The target is an HTH hxlR-type domain-containing protein: METTQSTSPQVLSVADCPHRLLLDQIVDKWSVLIMAVLCQQPTRFNAIKRQLEGVTQKALTQSLRRLQRNGIVERKVLDTSPVAVEYSITALGKTLKEPFQAIYAWTLDYLPEVERARAKFDQCQQEKEE

The starting antibody Fv, numbered sequentially along each chain, is: VH: QVQLQQSGPRLVRPSQTLSLTCAISGDSVTRIGVLWSWIRQSPSRGLEWLGRTYYFFSWDNKYAVSVESRITVNPDTSRNQFTLQLNSVTPEDTALYYCARETAISGYFFVFDYWGQGTLVTVSS VL: QSALTQPASVSGSPGQSITISCTGTSSDMSSLTVVHWYQQHPDKAPKVLLYEDSKRASGVSSRFSGSKSGNTASLTISGLQAEDQADYHCQSVTLSGYYVFGGGTKLTVL

Backbone model:
Amino acid sequence: METTQSTSPQVLSVADCPHRLLLDQIVDKWSVLIMAVLCQQPTRFNAIKRQLEGVTQKALTQSLRRLQRNGIVERKVLDTSPVAVEYSITALGKTLKEPFQAIYAWTLDYLPEVERARAKFDQCQQEKEE
Amino acid sequence: QVQLQQSGPRLVRPSQTLSLTCAISGDSVTRIGVLWSWIRQSPSRGLEWLGRTYYFFSWDNKYAVSVESRITVNPDTSRNQFTLQLNSVTPEDTALYYCARETAISGYFFVFDYWGQGTLVTVSS
Amino acid sequence: QSALTQPASVSGSPGQSITISCTGTSSDMSSLTVVHWYQQHPDKAPKVLLYEDSKRASGVSSRFSGSKSGNTASLTISGLQAEDQADYHCQSVTLSGYYVFGGGTKLTVL
């Protein structure tokens, strides 16, 4: 973490604030998708891995441990043969449903406008490279 | 193979509620990244999208402005299906109704890639 | 009132090429974001033909091609065959995510 001295000893930089540091732990591709899967129902590790096509076992394990450390998901060892692990969203984790759903809904509504902007930018870059 | 099987009454009286069901096989109504829509077709208006439901963190809906005060689209996860309810129907709601799945096949835009067989609903007294 | 206009009908003889246009007619559709094309045979549900302007759906012949520029998209069918006789619908999306269909074009193979 980069340290910047402020003009007030009680003020941290925006980059170092606790809220931004928390966002780093939960706002990434695999963490968001894991939470979306678990908000539907408790899910076993291998079922999560199948739904998140392209995730490695290492990456999934790391993301689940991080979410567990932040109190967002919980892990349960099932008394089955063979032994299985099930993950579920916590009460704290459920508080993220509305903000993340709102962002996702925004992407569905406004992707057409974003794609128009991307096309205009790409056309401009092509004309400059001529 | 994905199949969408429609069911529901074909005759509805004016002012009543039109209710249709779409049963899904070969996919899950809860699959993330997929949207579930109702579309209708009439000679005077052609194809007309009515609304959709989907799951990400929760169930969410979007409805065409023309029907948004009268329409509800609901999932039923236990039966792997979704329903259309259209309240206060008039003869202008007479149409061939389709359910459809939306996916982003290889890009960022959703397309209606699987359709039910259609249900002709007549609204008359 | 559809924000997308298609000709009501188009005809051609076997072996010919035909083009079906799809034109935005409202301020919301003055520049098309994306266009999909659906083929619908009589008494059948529509089926994806082209998506994202020009990409062919699985199993669709290379005789079908698409283009888009400004407020207009085009579906071109080369080497016209009897089985191409169907209704063709274009579909786009508004900048706020509402789906819009064209009025449809009946293609008759003479």

Every structure and every effect on binding described here is a computational prediction, not a measurement.

Heavy-chain I32 rests against target A36 and V37, and the backbone of heavy-chain S58 hydrogen-bonds to target Q101. Does making I32S and S58R together help or hurt predicted binding?

It hurts, and the starting design remains the current lead. The variant cannot be placed reliably on the target. Losing a hydrophobic contact or adding a long, charged side chain could each be responsible.

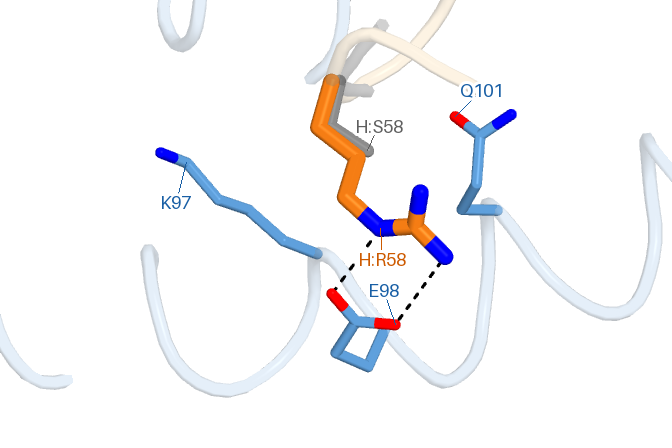
Heavy-chain S58R near target K97, E98 and Q101, with the old side chain gray, the new one orange and target residues blue. Each close-up shows one of several predicted models, with close polar atoms joined by dashes; the discussion ignores those that don't recur across predictions.

Light-chain T33 touches target P112. Would T33Y help or hurt the modelled interaction?

Neither, really, so the edit is dropped. The tyrosine keeps P112 and reaches target R116, but light-chain L95 loses R116. The larger ring seems to trade one contact for another.

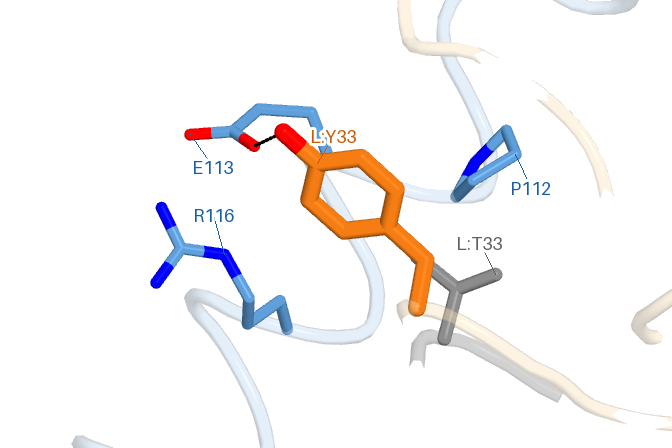
Light-chain T33Y beside target P112, E113 and R116.

Light-chain L95 lies against target E113 and R116. Is predicted binding lower or higher after L95V?

Neither; it is essentially the same, and leucine stays. Valine touches only E113, and heavy-chain F56 loses target L33. The lost contacts appear to contribute little.

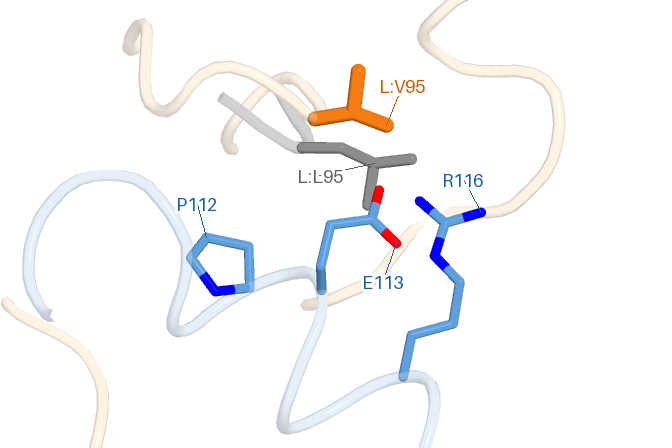
Light-chain L95V beside target P112, E113 and R116.

Heavy-chain F57, in CDR-H2, sits among target V32, M35, A36, C39, K97 and F100, and its backbone hydrogen-bonds to target Q101. Does F57W help or hurt in the prediction?

It hurts badly and is rejected. No dependable bound structure emerges. A likely reason is that this largely hydrophobic pocket fits a phenyl ring but cannot accommodate the larger indole.

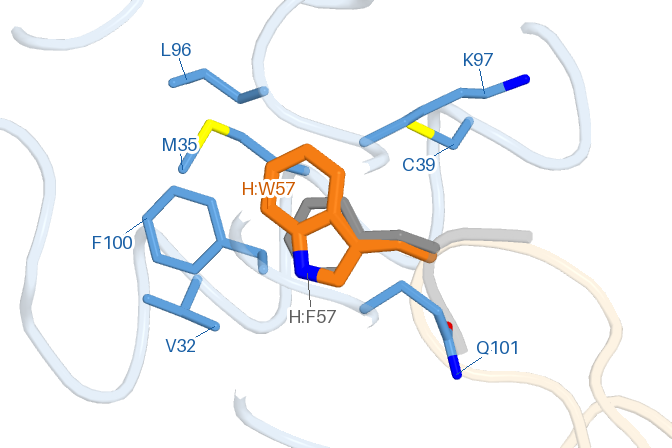
Heavy-chain F57W among target V32, M35, C39, K97 and F100.

Heavy-chain Y108, in CDR-H3, leans on target E115. Would Y108P be expected to help or hurt the interaction?

Help, and this variant becomes the current lead. Proline also touches E115, so the contacts do not explain the gain. Its ring restricts the backbone and may steady the loop in a useful shape.

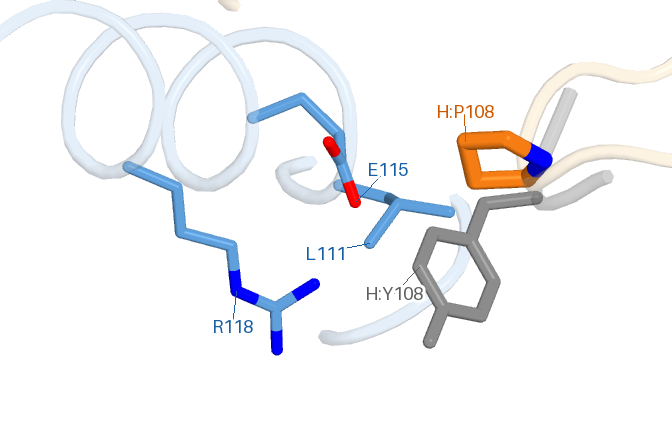
Heavy-chain Y108P near target L111, E115 and R118.

Heavy-chain S106, in the same loop, has no lasting contact with the target. Is computed binding lower or higher after S106G?

It is essentially unchanged, so serine stays. Glycine makes no lasting contact either, while a hydrogen bond from heavy-chain Y55 shifts from the backbone of target C39 to that of A36. The serine side chain probably adds little to the interface.

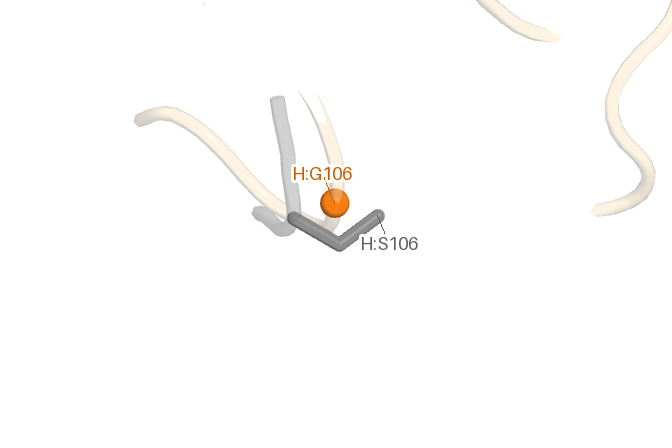
Heavy-chain S106G, with no target residue close enough to be drawn.

Heavy-chain F57 still occupies the pocket lined by target V32, M35, A36, C39, K97 and F100. Does F57E help or hurt predicted binding?

It hurts severely, and phenylalanine stays. The variant has no convincing position on the target. Although target K97 offers a positive charge nearby, this probably cannot repay the cost of removing the ring and stripping water from a carboxylate among nonpolar side chains.

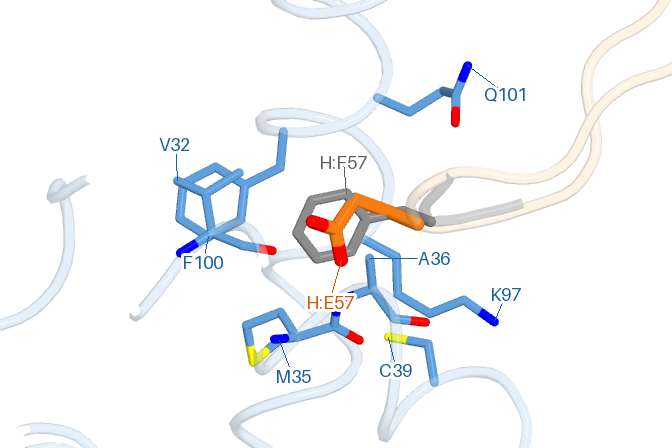
Heavy-chain F57E among target V32, M35, A36, K97 and F100.

Heavy-chain F56 contacts target V32, A36 and Y104 in the current lead. Would F56Y help or hurt the computed interaction?

Neither, really, and the edit is not kept. Tyrosine retains A36 and Y104 and exchanges target V32 for L33, while heavy-chain F57 gains packing against target Q101 and loses C39. The site seems to tolerate an added hydroxyl when the six-membered ring is preserved.

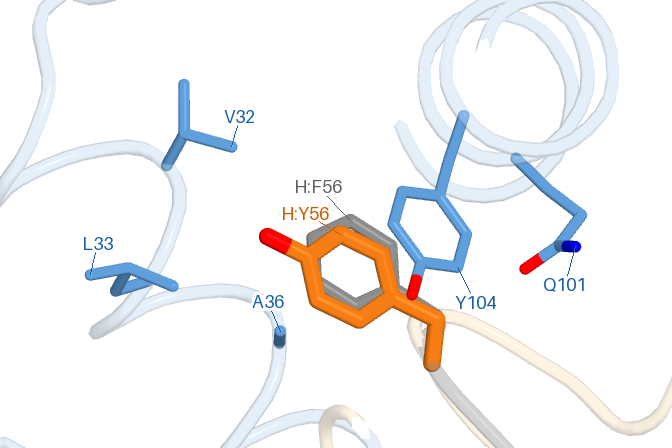
Heavy-chain F56Y beside target V32, L33, A36 and Y104.

Heavy-chain I32 covers target A36 and V37, next to the pocket where heavy-chain F57 meets target M35 and F100. Is predicted binding lower or higher after I32E with F57S?

Much lower, and both edits are discarded. There is no trustworthy bound structure to inspect. Each edit replaces a hydrophobic side chain with a polar one, plausibly leaving this nonpolar surface poorly covered, but their shares of the loss are unknown.

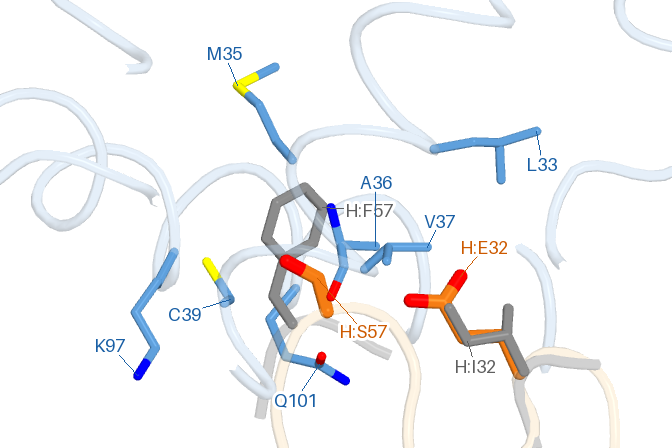
Heavy-chain I32E and F57S laid onto the earlier design's pose, near target M35, A36, V37 and C39.

Suppose heavy-chain I32, on target A36 and V37, and heavy-chain F57, in the adjoining pocket, both become glutamate. Does I32E with F57E help or hurt modelled binding?

It hurts greatly, leaving the current lead in place. Again the binder cannot be positioned with confidence. F57E alone already causes a large predicted loss, so this pair says little about glutamate at heavy-chain position 32.

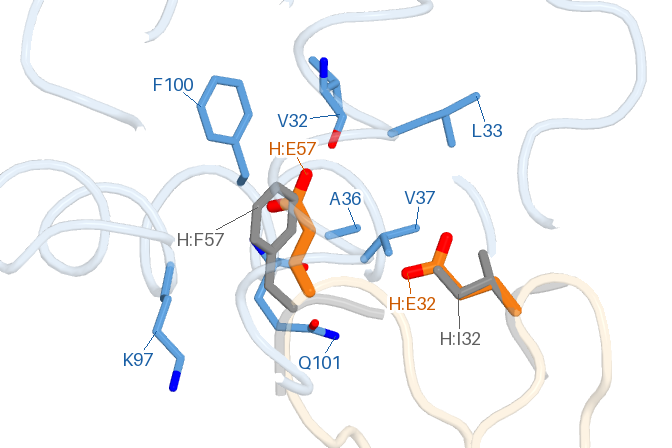
Heavy-chain I32E and F57E laid onto the earlier design's pose, near target V32, A36, V37, K97 and F100.

Heavy-chain F56 meets target V32, A36 and Y104, and heavy-chain P108 meets target E115. Would F56W with P108L help or hurt the predicted interaction?

Hurt, by a wide margin, so neither is kept. Tryptophan adds target L33 and a hydrogen bond to the backbone of target F100, and leucine adds target L111. Target Q101 loses its hydrogen bonds to the backbones of heavy-chain F57 and S58 and bonds with heavy-chain D60 instead. These contacts do not readily explain the loss. The indole may strain CDR-H2, or removing proline may loosen CDR-H3; added contacts alone do not make a better design.

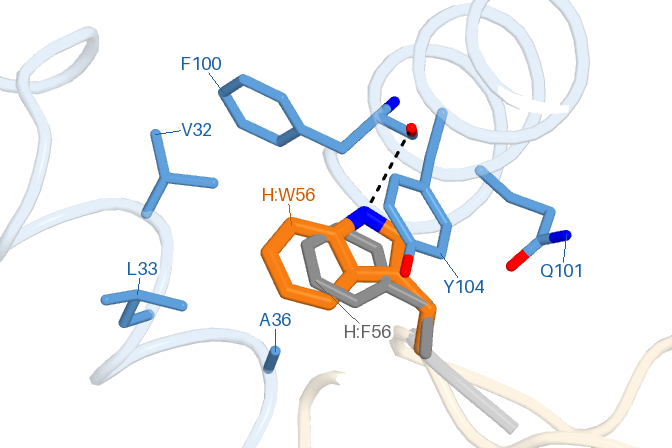
Heavy-chain F56W among target V32, L33, A36, F100 and Y104.

Heavy-chain R52, in CDR-H2, only grazes target L108 and D109. Is binding predicted to be lower or higher after R52F?

Higher, and the edit joins heavy-chain Y108P in the current lead. Phenylalanine settles against target L108, as does heavy-chain L35, and heavy-chain F57 reaches target L96. A nonpolar ring probably suits the target leucine better than a charged group does. The backbone hydrogen bonds from heavy-chain F57 and S58 to target Q101 disappear here too, which suggests they are dispensable.

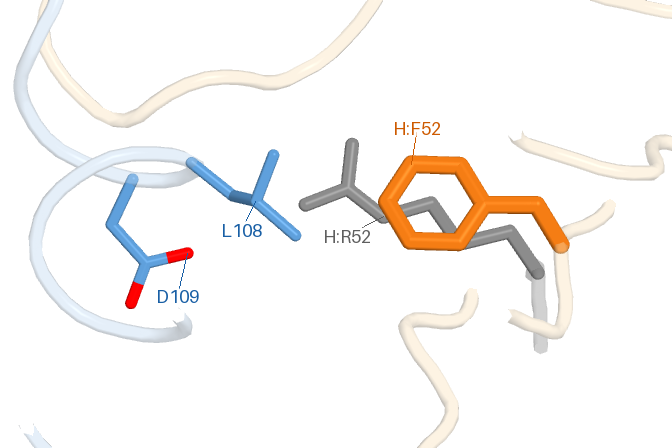
Heavy-chain R52F beside target L108 and D109.

Heavy-chain L35, in CDR-H1, also presses against target L108. Does L35D help or hurt computed binding?

It hurts sharply, and leucine stays. Aspartate holds no stable contact with the target, and heavy-chain F110 also loses target L108. A short, charged side chain likely disrupts this hydrophobic cluster, and new contacts elsewhere with target L111 and R116 do not compensate.

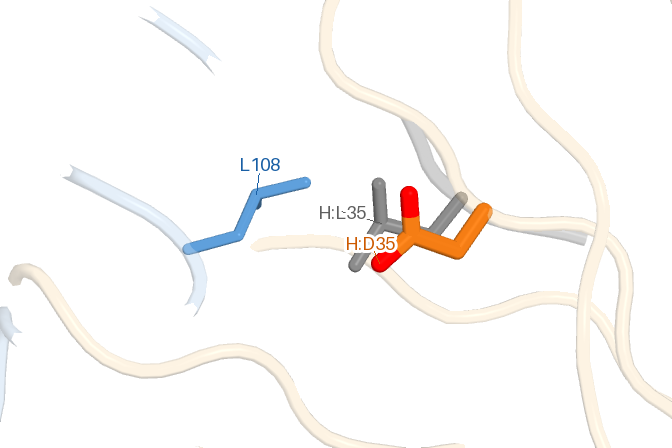
Heavy-chain L35D beside target L108.

In CDR-L3, light-chain V93 contacts target P112, while light-chain S96 just brushes target D109. Would V93I with S96Y help or hurt the modelled interaction?

Neither, really, and the current lead is unchanged. Isoleucine keeps P112, and tyrosine only skims target D109 and Y110. The added bulk apparently finds little new surface to cover.

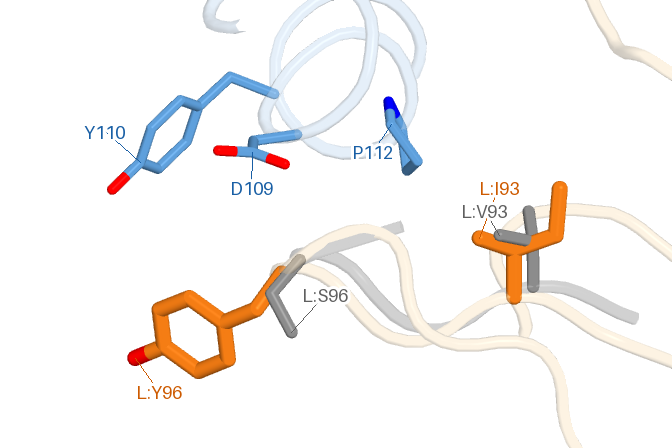
Light-chain V93I and S96Y near target D109, Y110 and P112.

Heavy-chain I32 touches target A36 and V37, and heavy-chain F56 touches target V32, A36 and Y104. Is expected binding lower or higher after I32Y with F56H?

Far lower, so both edits are dropped. The prediction settles on no reliable complex. Tyrosine may be too bulky for its site, or histidine too polar to replace phenylalanine; the variant does not separate these possibilities.

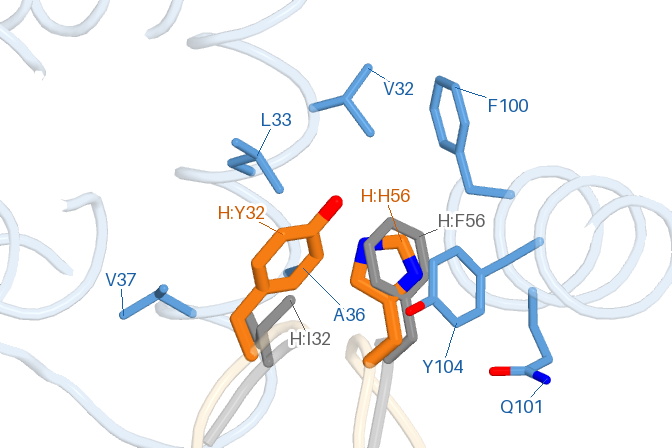
Heavy-chain I32Y and F56H laid onto the earlier design's pose, near target V32, A36, V37 and Y104.

Heavy-chain I32 lies on target A36 and V37, and light-chain T33 lies on target P112. Does heavy-chain I32L with light-chain T33I help or hurt predicted binding?

It helps, and both edits enter the current lead. Leucine touches only A36, and the new isoleucine keeps P112. Heavy-chain F56 regains target L33, and target Q101 bonds again to the backbones of heavy-chain F57 and S58 in place of heavy-chain D60. Leucine's different branching may let CDR-H2 sit better, or isoleucine may suit the nonpolar proline ring better than threonine does. Neither edit can be credited alone.

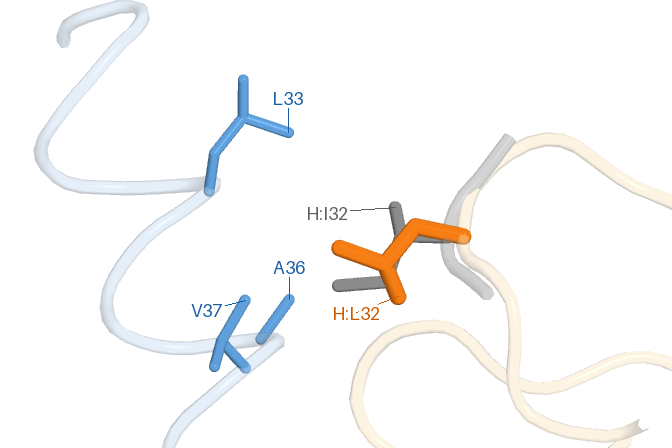
Heavy-chain I32L beside target L33, A36 and V37.

Heavy-chain F56 now spans target V32, L33, A36 and Y104. Would F56V help or hurt the predicted interaction?

Hurt, so phenylalanine stays. Valine keeps only Y104, heavy-chain Y55 loses its hydrogen bond to the backbone of target A36, and heavy-chain F57 loses target C39. Valine is hydrophobic but probably too short to bridge this surface.

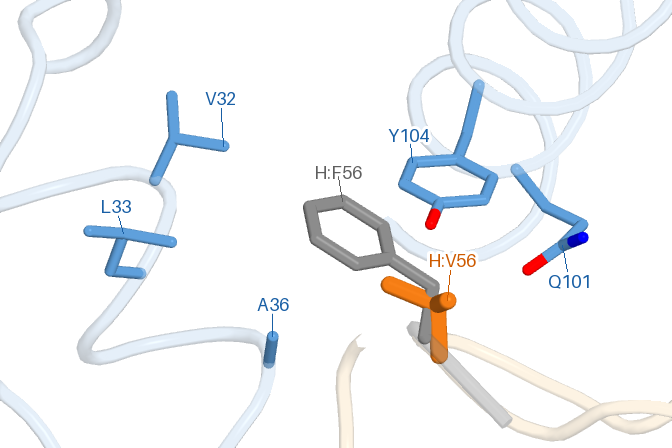
Heavy-chain F56V near target V32, L33, A36 and Y104.

The best design overall carries heavy-chain I32L, R52F and Y108P and light-chain T33I. It is predicted to bind far better than the starting design, with moderate confidence in the modelled interface.

Its sequence is: VH: QVQLQQSGPRLVRPSQTLSLTCAISGDSVTRLGVLWSWIRQSPSRGLEWLGFTYYFFSWDNKYAVSVESRITVNPDTSRNQFTLQLNSVTPEDTALYYCARETAISGPFFVFDYWGQGTLVTVSS VL: QSALTQPASVSGSPGQSITISCTGTSSDMSSLIVVHWYQQHPDKAPKVLLYEDSKRASGVSSRFSGSKSGNTASLTISGLQAEDQADYHCQSVTLSGYYVFGGGTKLTVL

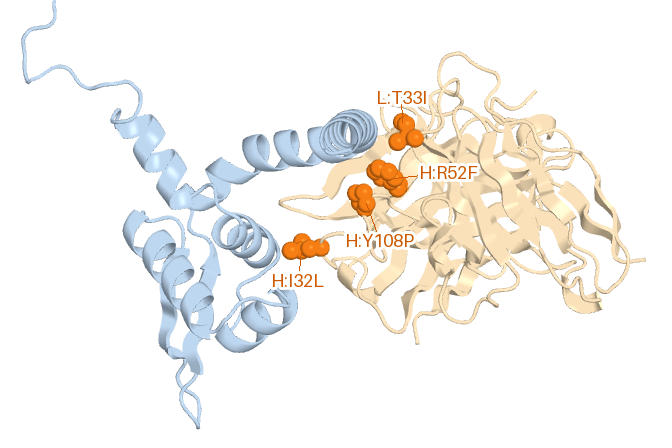
The whole final complex, with the target pale blue, the binder pale orange and the side chains that differ from the start as orange spheres.

For this target, the predictions favor well-fitted hydrophobic side chains on two helical patches. At the patch around target V32, A36, F100 and Y104, they favor phenylalanine at heavy-chain 57 and phenylalanine or tyrosine at heavy-chain 56, with an aliphatic residue at heavy-chain 32. Around target L108, they favor leucine at heavy-chain 35 and phenylalanine at heavy-chain 52, alongside heavy-chain Y54 and F110. Polar contacts border these patches, from heavy-chain T30 and Y55 to target Q40, heavy-chain Y54 to target Q101, and heavy-chain K62 to target D109, though no variant tests those side chains.

Near target P112 to R116, the predictions prefer proline to tyrosine at heavy-chain 108. The light chain tolerates the edits tried there, with a predicted gain only when its T33I accompanies heavy-chain I32L. The predictions argue against putting an acidic residue at heavy-chain 35 or 57, enlarging heavy-chain 57 to tryptophan, or shrinking heavy-chain 56 to valine.